# Nanobody variants against archaeal SepF

The target is the archaeal cell division protein SepF.

Target sequence: MAHSPLYVKALPLQELDDVEIIKTEIRTGNILIVRITPLARKSVDETKLAITELTDHVKSIGGDIARLGEERIVITPPGVKIWRRETASPESAIPAVPLQKETLPGTS

Starting nanobody, numbered sequentially rather than by an antibody scheme: QLQLVESGGGLVQAGGSMRLSCAASGTLPILAMGWHRQAPGKQRELVAKITGVHTKYDDSVKGRFTISRDNTKNTVYLQMNSLKVEDTAVYYCAALPYSPDISYYWGQGTQVTVSS

Co-folded model of the target and the binder:
């Protein structure tokens, strides 16, 4: 086989150190579905740090990131965009998200 | 939707101090907040960021600037001490809400001018 498939991988975020594992998977060109709930139940602050670090990393390499439901985020490598329906009001969002103001699941 | 309200800019002499504030309002959880700055003819660059209790600073401001958060509000402050002419820029508040897009929101910017 002259090429390898593009994988979609599901990974849990269980502890802050998992951020480095996830960054490595992003660099290998895979699409990732990351479940944030395990860390969010233990530490709001570490979850915020993890998602922020992943966001900044993904942006720095030209990838994309978005919320996928209440408990997951999707991360894509460069060249793969997450389709978003255009709205008339930028920053409009569906309210109910799992990361409420300081009331993350498992941490309050 | 997220709204950012900045305050605190102005004119100050070199060696002086200034405090910026930024309040985020809306229903979205906030992952991170911080300050970026843009000097004339230059690109916008990170100055300081706070994520939960974790802080990060650009090397050019370490030891002089302090970012802090009011734990009861989505409000962050930038205390700027020992200001230099090189700190002259428009300072922008930035916030990263846990929105469906997971993208940064920006304030309108506030001018900080440091005179010698």
């Amino acid at each position: 086989m002259a090429h390898s498939p593009l994988y979609v991988k599901a990974l849990p975020l269980q502890e802050l150190d998992d951020v480095e594992i996830i960054k490595t998977e992003i660099r290998t060109g895979n699409i990732l579905i990351v479940r944030i709930t395990p860390l969010a139940r233990k530490s709001v602050d570490e979850t915020k740090l993890a998602i922020t670090e992943l966001t900044d990393h993904v942006k720095s390499i030209g990838g994309d990131i978005a919320r996928l439901g209440e408990e997951r985020i999707v991360i894509t490598p460069p060249g793969v965009k997450i389709w978003r329906r255009e709205t008339a009001s930028p920053e409009s969002a569906i309210p109910a998200v799992p990361l409420q103001k300081e009331t993350l699941p498992g941490t309050s | 939707q997220l709204q950012l309200v900045e305050s605190g800019g102005g004119l100050v002499q070199a060696g002086g101090s200034m405090r910026l504030s930024c309040a985020a309002s809306g229903t979205l959880p906030i992952l991170a907040m911080g300050w970026h700055r843009q000097a004339p003819g230059k690109q916008r660059e990170l100055v300081a960021k706070i994520t939960g209790v974790h802080t990060k600073y650009d090397d050019s401001v370490k030891g002089r600037f302090t970012i802090s958060r009011d734990n009861t509000k989505n409000t962050v402050y930038l205390q700027m001490n020992s200001l230099k002419v090189e700190d002259t820029a428009v300072y922008y508040c930035a916030a990263l809400p846990y929105s469906p897009d997971i993208s940064y929101y920006w304030g309108q910017g506030t001018q900080v001018t440091v005179s010698s």

All structures and binding effects described here are computed predictions, and none has been measured in an experiment.

Step 1. The edit is P100Y in CDR3, where Pro100 makes a backbone-to-backbone hydrogen bond with Arg67 on a target strand. Against the starting design, P100Y is predicted to make the nanobody a better binder. Tyr100 keeps the hydrogen bond, the pose shifts, and neighbouring Asp101 now packs against its salt-bridge partner, target Arg84. The gain may be indirect, with the loop settling more comfortably once the rigid proline is gone. This variant becomes the parent sequence, the best design so far and the base for further edits.

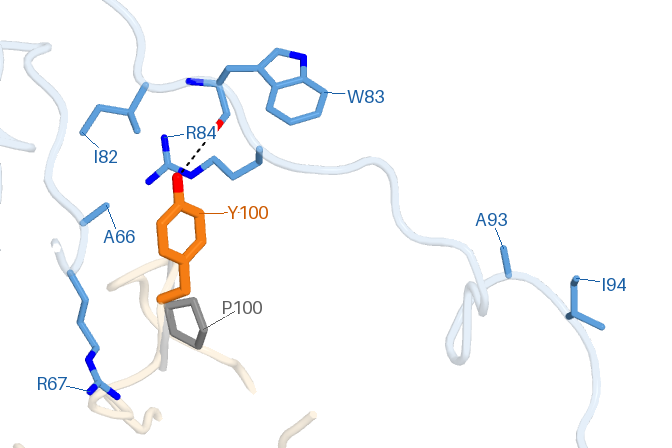
P100Y, with the old side chain gray, the new one orange, and target residues including Ala66, Arg67 and Arg84 blue. Dashes in these pictures mark polar contacts in a single prediction; a bond that most other predictions lack is treated as absent in the text.

Step 2. L31V and Y104A are made together. Leu31 in CDR1 rests against Lys48 and Ile51 of the target helix, while Tyr104 in CDR3 lies against target Asp56 and hydrogen-bonds to it. Predicted affinity shows a steep decline from the parent sequence, which is kept. The variant cannot be placed reliably on the target. Valine has less reach than leucine, and alanine has neither ring nor hydroxyl, so either loss could be responsible.

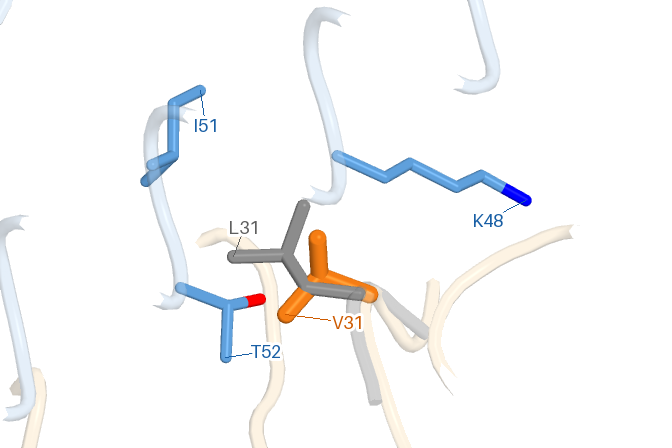
L31V laid onto the parent's pose, beside target Lys48, Ile51 and Thr52.

Step 3. This step pairs T51S with D101G. Thr51 in CDR2 sits among target Lys48, Leu49 and Thr52, and Asp101 in CDR3 has packing and a salt bridge with target Arg84. In silico, the pair should lower affinity sharply, and neither edit is kept. No dependable pose emerges. Serine gives up a methyl group, while glycine removes the charge and loosens the loop, but their effects cannot be separated here.

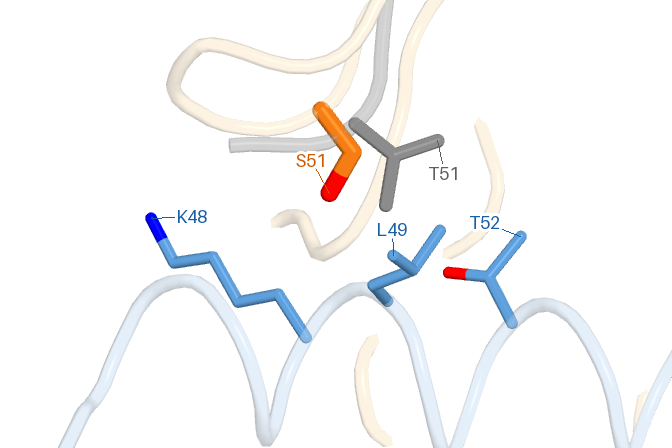
T51S overlaid on the parent's pose, with target Lys48, Leu49 and Thr52.

Step 4. The edits are K49H and Y104L. Both old residues engage target Asp56, the binder's Lys49 (CDR2) through a salt bridge and its Tyr104 through a hydrogen bond and packing. Against the parent sequence, the pair is predicted to leave a far poorer binder, and it is dropped. How the variant would sit is uncertain. Histidine is mostly neutral and leucine's side chain cannot hydrogen-bond, so Asp56 plausibly loses both partners, though neither edit is isolated.

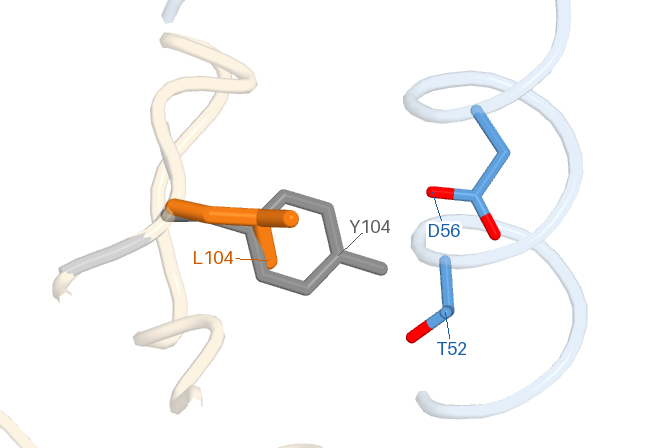
Y104L superimposed on the parent's pose, near target Thr52 and Asp56.

Step 5. I30Q changes a CDR1 isoleucine that only grazes target Lys48. The affinity prediction is a large drop from the parent sequence, so Ile30 stays. No trustworthy placement is found, and so slight a contact does not explain the result. Ile30 may help hold CDR1 in shape through hydrophobic packing that glutamine cannot supply.

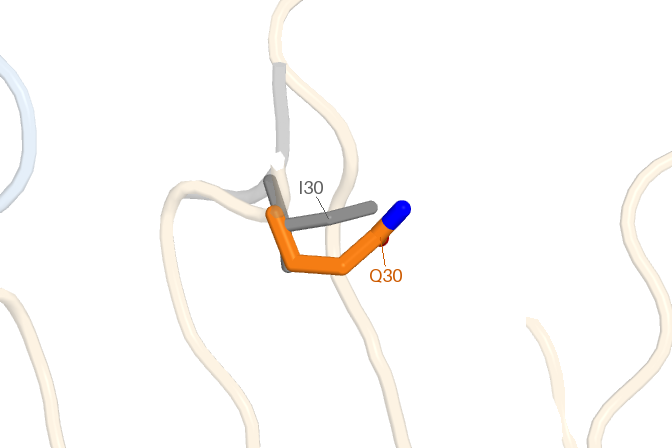
I30Q laid onto the parent's pose, with no target residue close enough to draw.

Step 6. K49Y and V53K both fall in CDR2. Lys49 forms the salt bridge to target Asp56, and Val53 makes glancing contact with target Asp45. By computation, the two together should greatly weaken binding, and the parent sequence stands. The variant has no well-defined pose. Tyrosine cannot replace the charge pairing with Asp56, which is a possible cause, although this step alone cannot divide the effect between the edits.

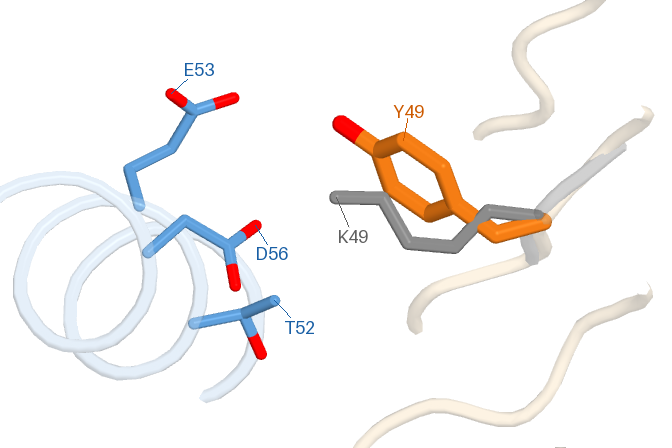
K49Y overlaid on the parent's pose, with target Thr52, Glu53 and Asp56.

Step 7. The edit is G52P, at a CDR2 glycine that lightly brushes target Asp45 and Lys48. Compared with the parent sequence, G52P is predicted to give a much poorer binder and is not kept. The complex cannot be modelled with confidence. Glycine allows backbone angles that proline forbids, so the edit probably distorts the turn that presents the binder's Thr51 and His54 to the helix.

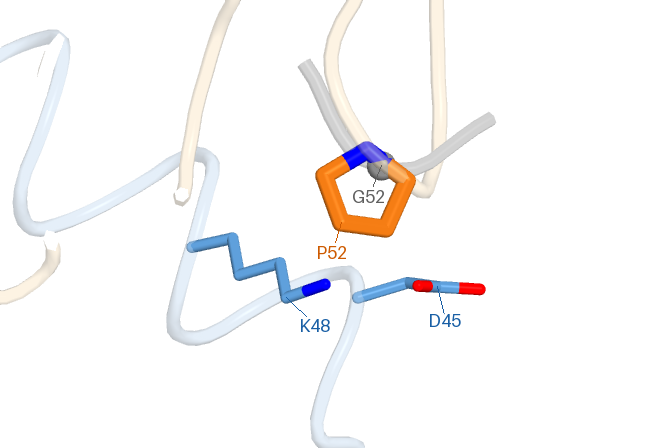
G52P superimposed on the parent's pose, beside target Asp45 and Lys48.

Step 8. Y98R replaces the CDR3 tyrosine that lies against target Ile51 and Arg67, spanning helix and strand. Expected affinity falls far below that of the parent sequence, and Tyr98 is retained. There is no reliable pose from which to read new contacts. Arginine would bring a positive charge close to target Arg67 and take an aromatic ring away from hydrophobic Ile51, both likely penalties.

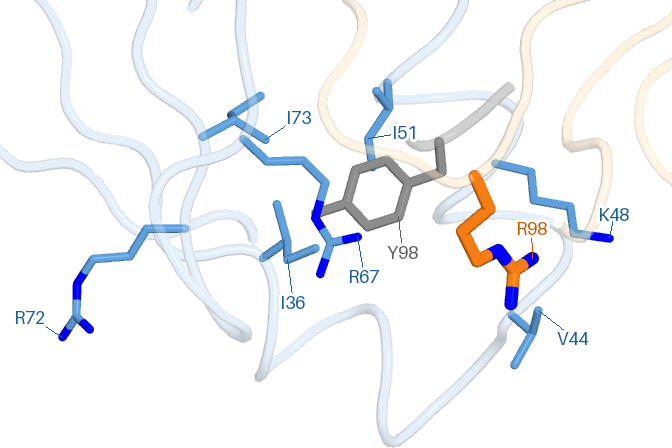
Y98R laid onto the parent's pose, among target residues including Ile36, Lys48, Ile51, Arg67 and Ile73.

Step 9. V53K is now made alone, at the CDR2 valine that just reaches target Asp45. In silico, it should raise affinity for the target. The pose shifts and Lys53 packs against Asp45. A longer, positive side chain plausibly suits this acidic part of the helix, although no salt bridge is modelled. The result also points to K49Y as the likely cause of the loss in step 6. V53K joins P100Y in the parent sequence.

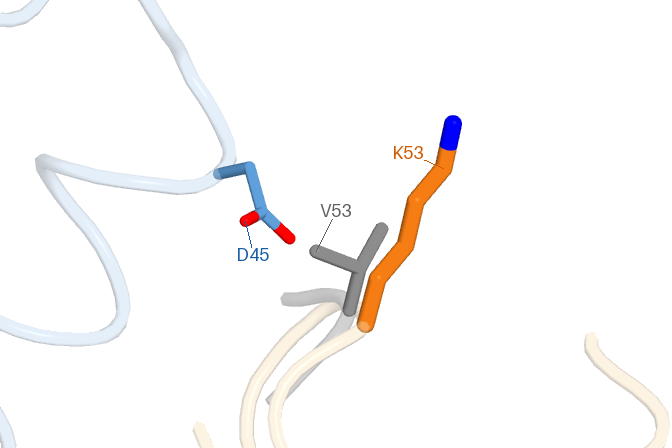
V53K next to target Asp45.

Step 10. The edit is Y104D, at the CDR3 tyrosine that packs against and hydrogen-bonds to target Asp56. Against the parent sequence, it is predicted to leave a far weaker binder, and it is discarded. Asp104 finds no lasting contact and the pose moves. The binder's Tyr98 picks up target Ile36 and Ile73, but its Ala32 leaves target Thr52, and target Arg67 loses both the Tyr100 backbone bond and the Ile102 packing. Losing the tyrosine, perhaps compounded by repulsion between the aspartates, seems to unsettle the wider interface.

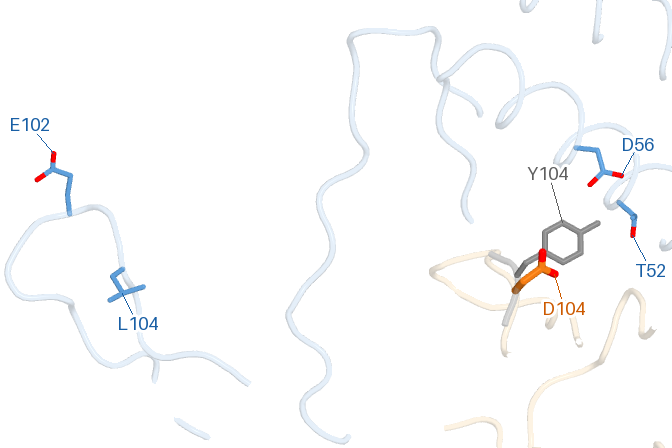
Y104D with target Thr52, Asp56, Glu102 and Leu104.

Step 11. P29E and H54F are made together. Pro29 in CDR1 has no consistent target contact, and His54 in CDR2 leans on target Leu49. The affinity prediction is an improvement over the parent sequence. In a shifted pose, Glu29 packs against target Lys48 and forms a salt bridge with it, while Phe54 covers target Asp45 and Glu46 as well as Leu49. The charge pair, the broader packing or both could supply the gain. Both edits enter the parent sequence.

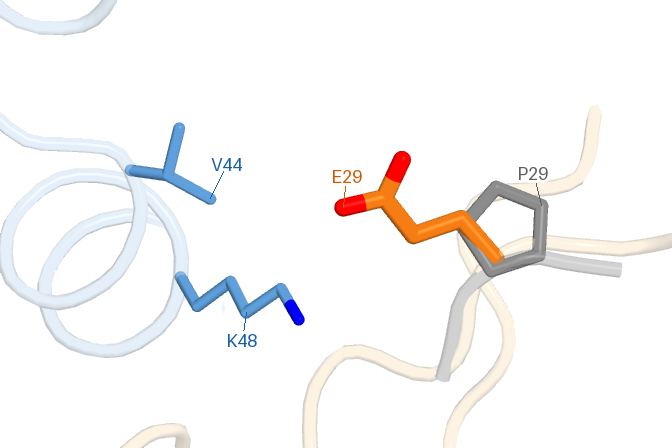
P29E beside target Val44 and Lys48.

Step 12. K53Y exchanges the CDR2 lysine that rests on target Asp45. By computation, it should reduce affinity severely, so Lys53 remains. No convincing pose is obtained. Loss of the charge is unlikely to be the whole reason, since neutral valine was compatible with a defined pose earlier. A bulky, rigid ring may not fit here, where a small or flexible side chain does.

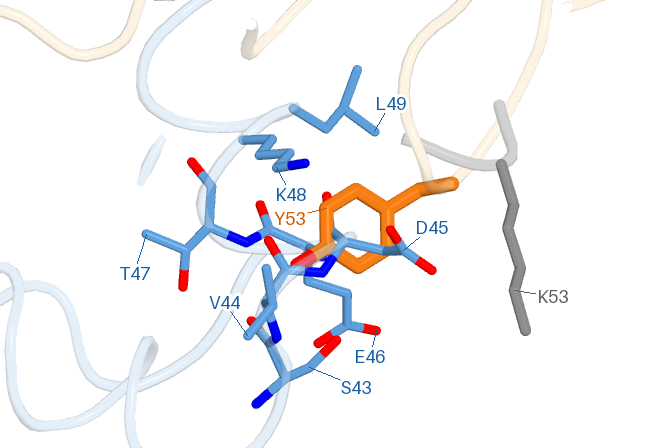
K53Y overlaid on the parent's pose, along target Ser43 to Leu49, including Asp45.

Step 13. The edit is L96Y in CDR3, where leucine sits against Thr52 and Thr55 of the target helix. Relative to the parent sequence, L96Y is predicted to produce a much worse binder and is set aside. The variant's position on the target is unresolved. Leucine probably fills a confined space, and the longer tyrosine may hold the two surfaces apart.

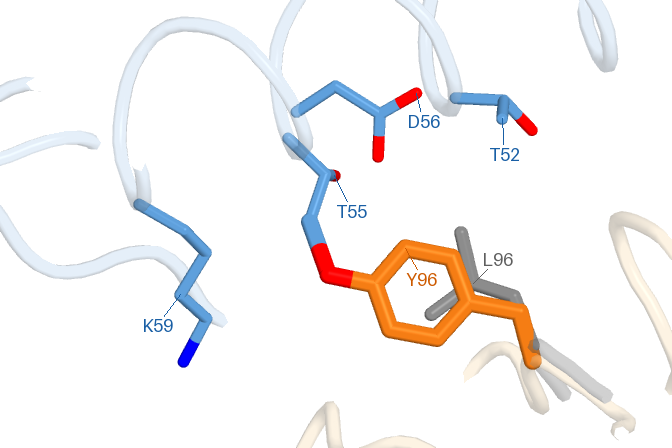
L96Y with target Thr52, Thr55, Asp56 and Lys59.

Step 14. L31E alters the CDR1 leucine that contacts target Lys48 and Ile51. Modelled affinity shows a large decline from the parent sequence, which stays as it is. No reliable arrangement of the complex results. Although target Lys48 is positive, it already pairs with the binder's Glu29. Position 31 appears to need nonpolar contact with the lysine's hydrocarbon stem and with Ile51, which a carboxylate serves poorly.

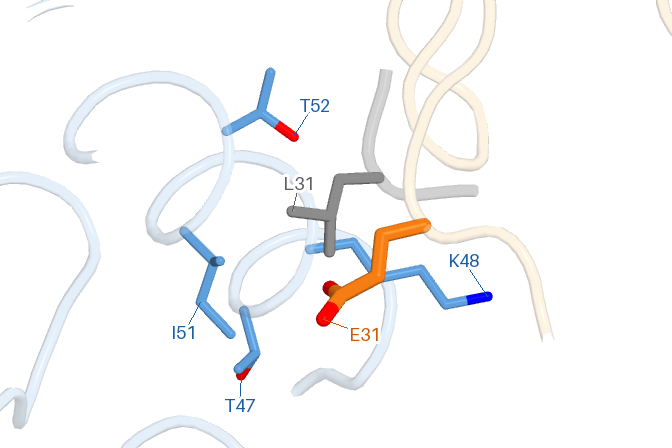
L31E near target Thr47, Lys48, Ile51 and Thr52.

Step 15. I102L swaps isomers in CDR3, where Ile102 touches target Thr55, Ile65, Ala66 and Arg67. In silico, the edit should not appreciably alter affinity, and the parent sequence keeps Ile102. The pose adjusts so that Leu102 holds target Ile65 and Ala66, gains Ile51, and releases Thr55 and Arg67. The salt bridge from binder Asp101 to target Arg84 is also lost. This hydrophobic patch seems to accept either shape, with the new packing perhaps offsetting the losses.

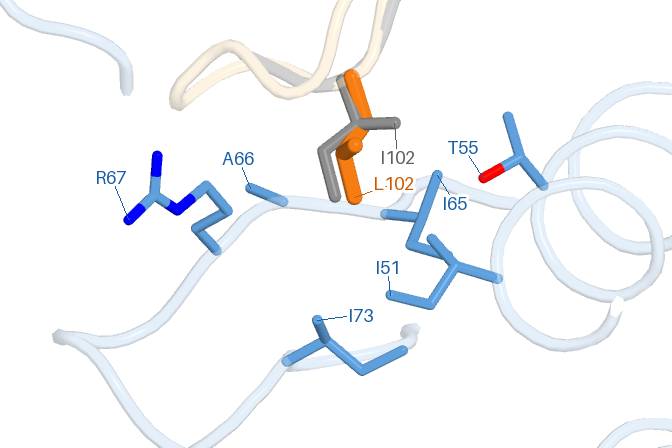
I102L among target Ile51, Thr55, Ile65, Ala66, Arg67 and Ile73.

Step 16. The edit is L31D, again at the CDR1 leucine lying on target Lys48 and Ile51. Against the parent sequence, it is predicted to leave a far poorer binder and is not adopted. In a shifted pose, Asp31 still touches Lys48 but leaves Ile51, and it forms a salt bridge with target Arg67. Binder Lys49 gains another with target Glu53. However, binder Glu29 loses its packing and salt bridge with Lys48, and binder Thr51 comes off target Thr52. The new charge pairs apparently cannot repay these losses, consistent with a need for nonpolar packing at position 31.

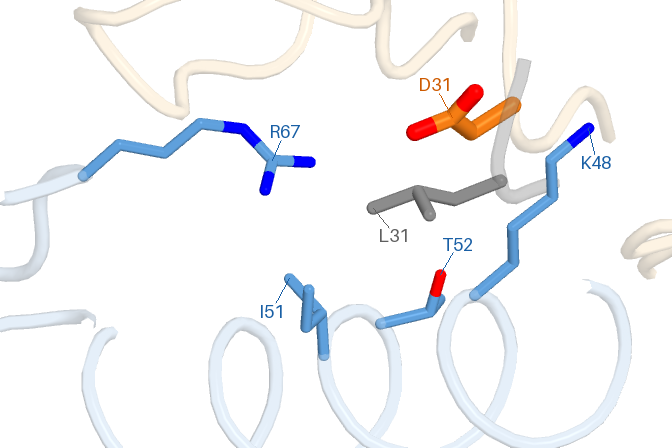
L31D with target Lys48, Ile51, Thr52 and Arg67.

The best design overall is the parent sequence from step 11. It carries P29E, V53K, H54F and P100Y, is predicted to bind far better than the starting nanobody, and has a confidently modelled interface.

Final sequence: QLQLVESGGGLVQAGGSMRLSCAASGTLEILAMGWHRQAPGKQRELVAKITGKFTKYDDSVKGRFTISRDNTKNTVYLQMNSLKVEDTAVYYCAALPYSYDISYYWGQGTQVTVSS

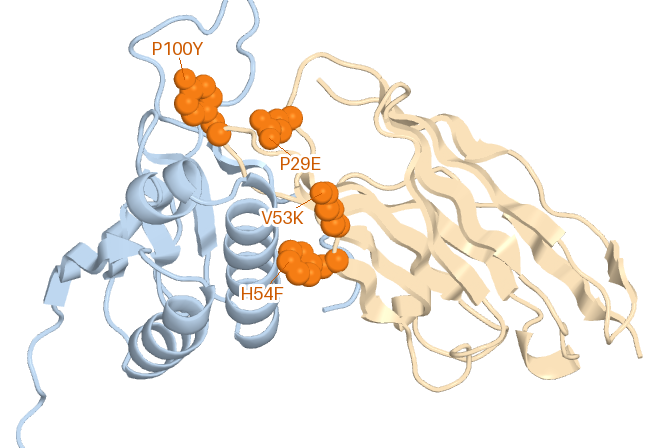
The whole final complex, with the target pale blue, the binder pale orange and the side chains that differ from the start as orange spheres.

The predictions favor a binder that covers the SepF helix from Asp45 to Asp56 and matches its charges in order. At one end, binder Lys53 and Phe54 lie over target Asp45, with the ring extending to Glu46 and Leu49. Binder Glu29 pairs with target Lys48, though its benefit is seen only together with Phe54. At the other end, target Asp56 is best served by a positive charge from binder Lys49 and an aromatic hydrogen-bond donor in Tyr104. Between them, the binder's Leu31, Ala32, Thr51 and Leu96 provide uncharged, modestly sized side chains for the surface around target Ile51, Thr52 and Thr55.

Beside the helix, the models favor a CDR3 that follows the target strand from Ile65 to Arg67, with an aromatic ring at 98, tyrosine over proline at 100 with the backbone hydrogen bond intact, and isoleucine or leucine at 102. Binder Asp101 reaches target Arg84, although one variant loses that salt bridge at little predicted net cost. The predictions argue against acids at binder positions 31 and 104, arginine at 98, tyrosine at 53, 96 and probably 49, and glutamine at 30 or proline at 52, two positions that hardly contact the target but may shape the loops that do.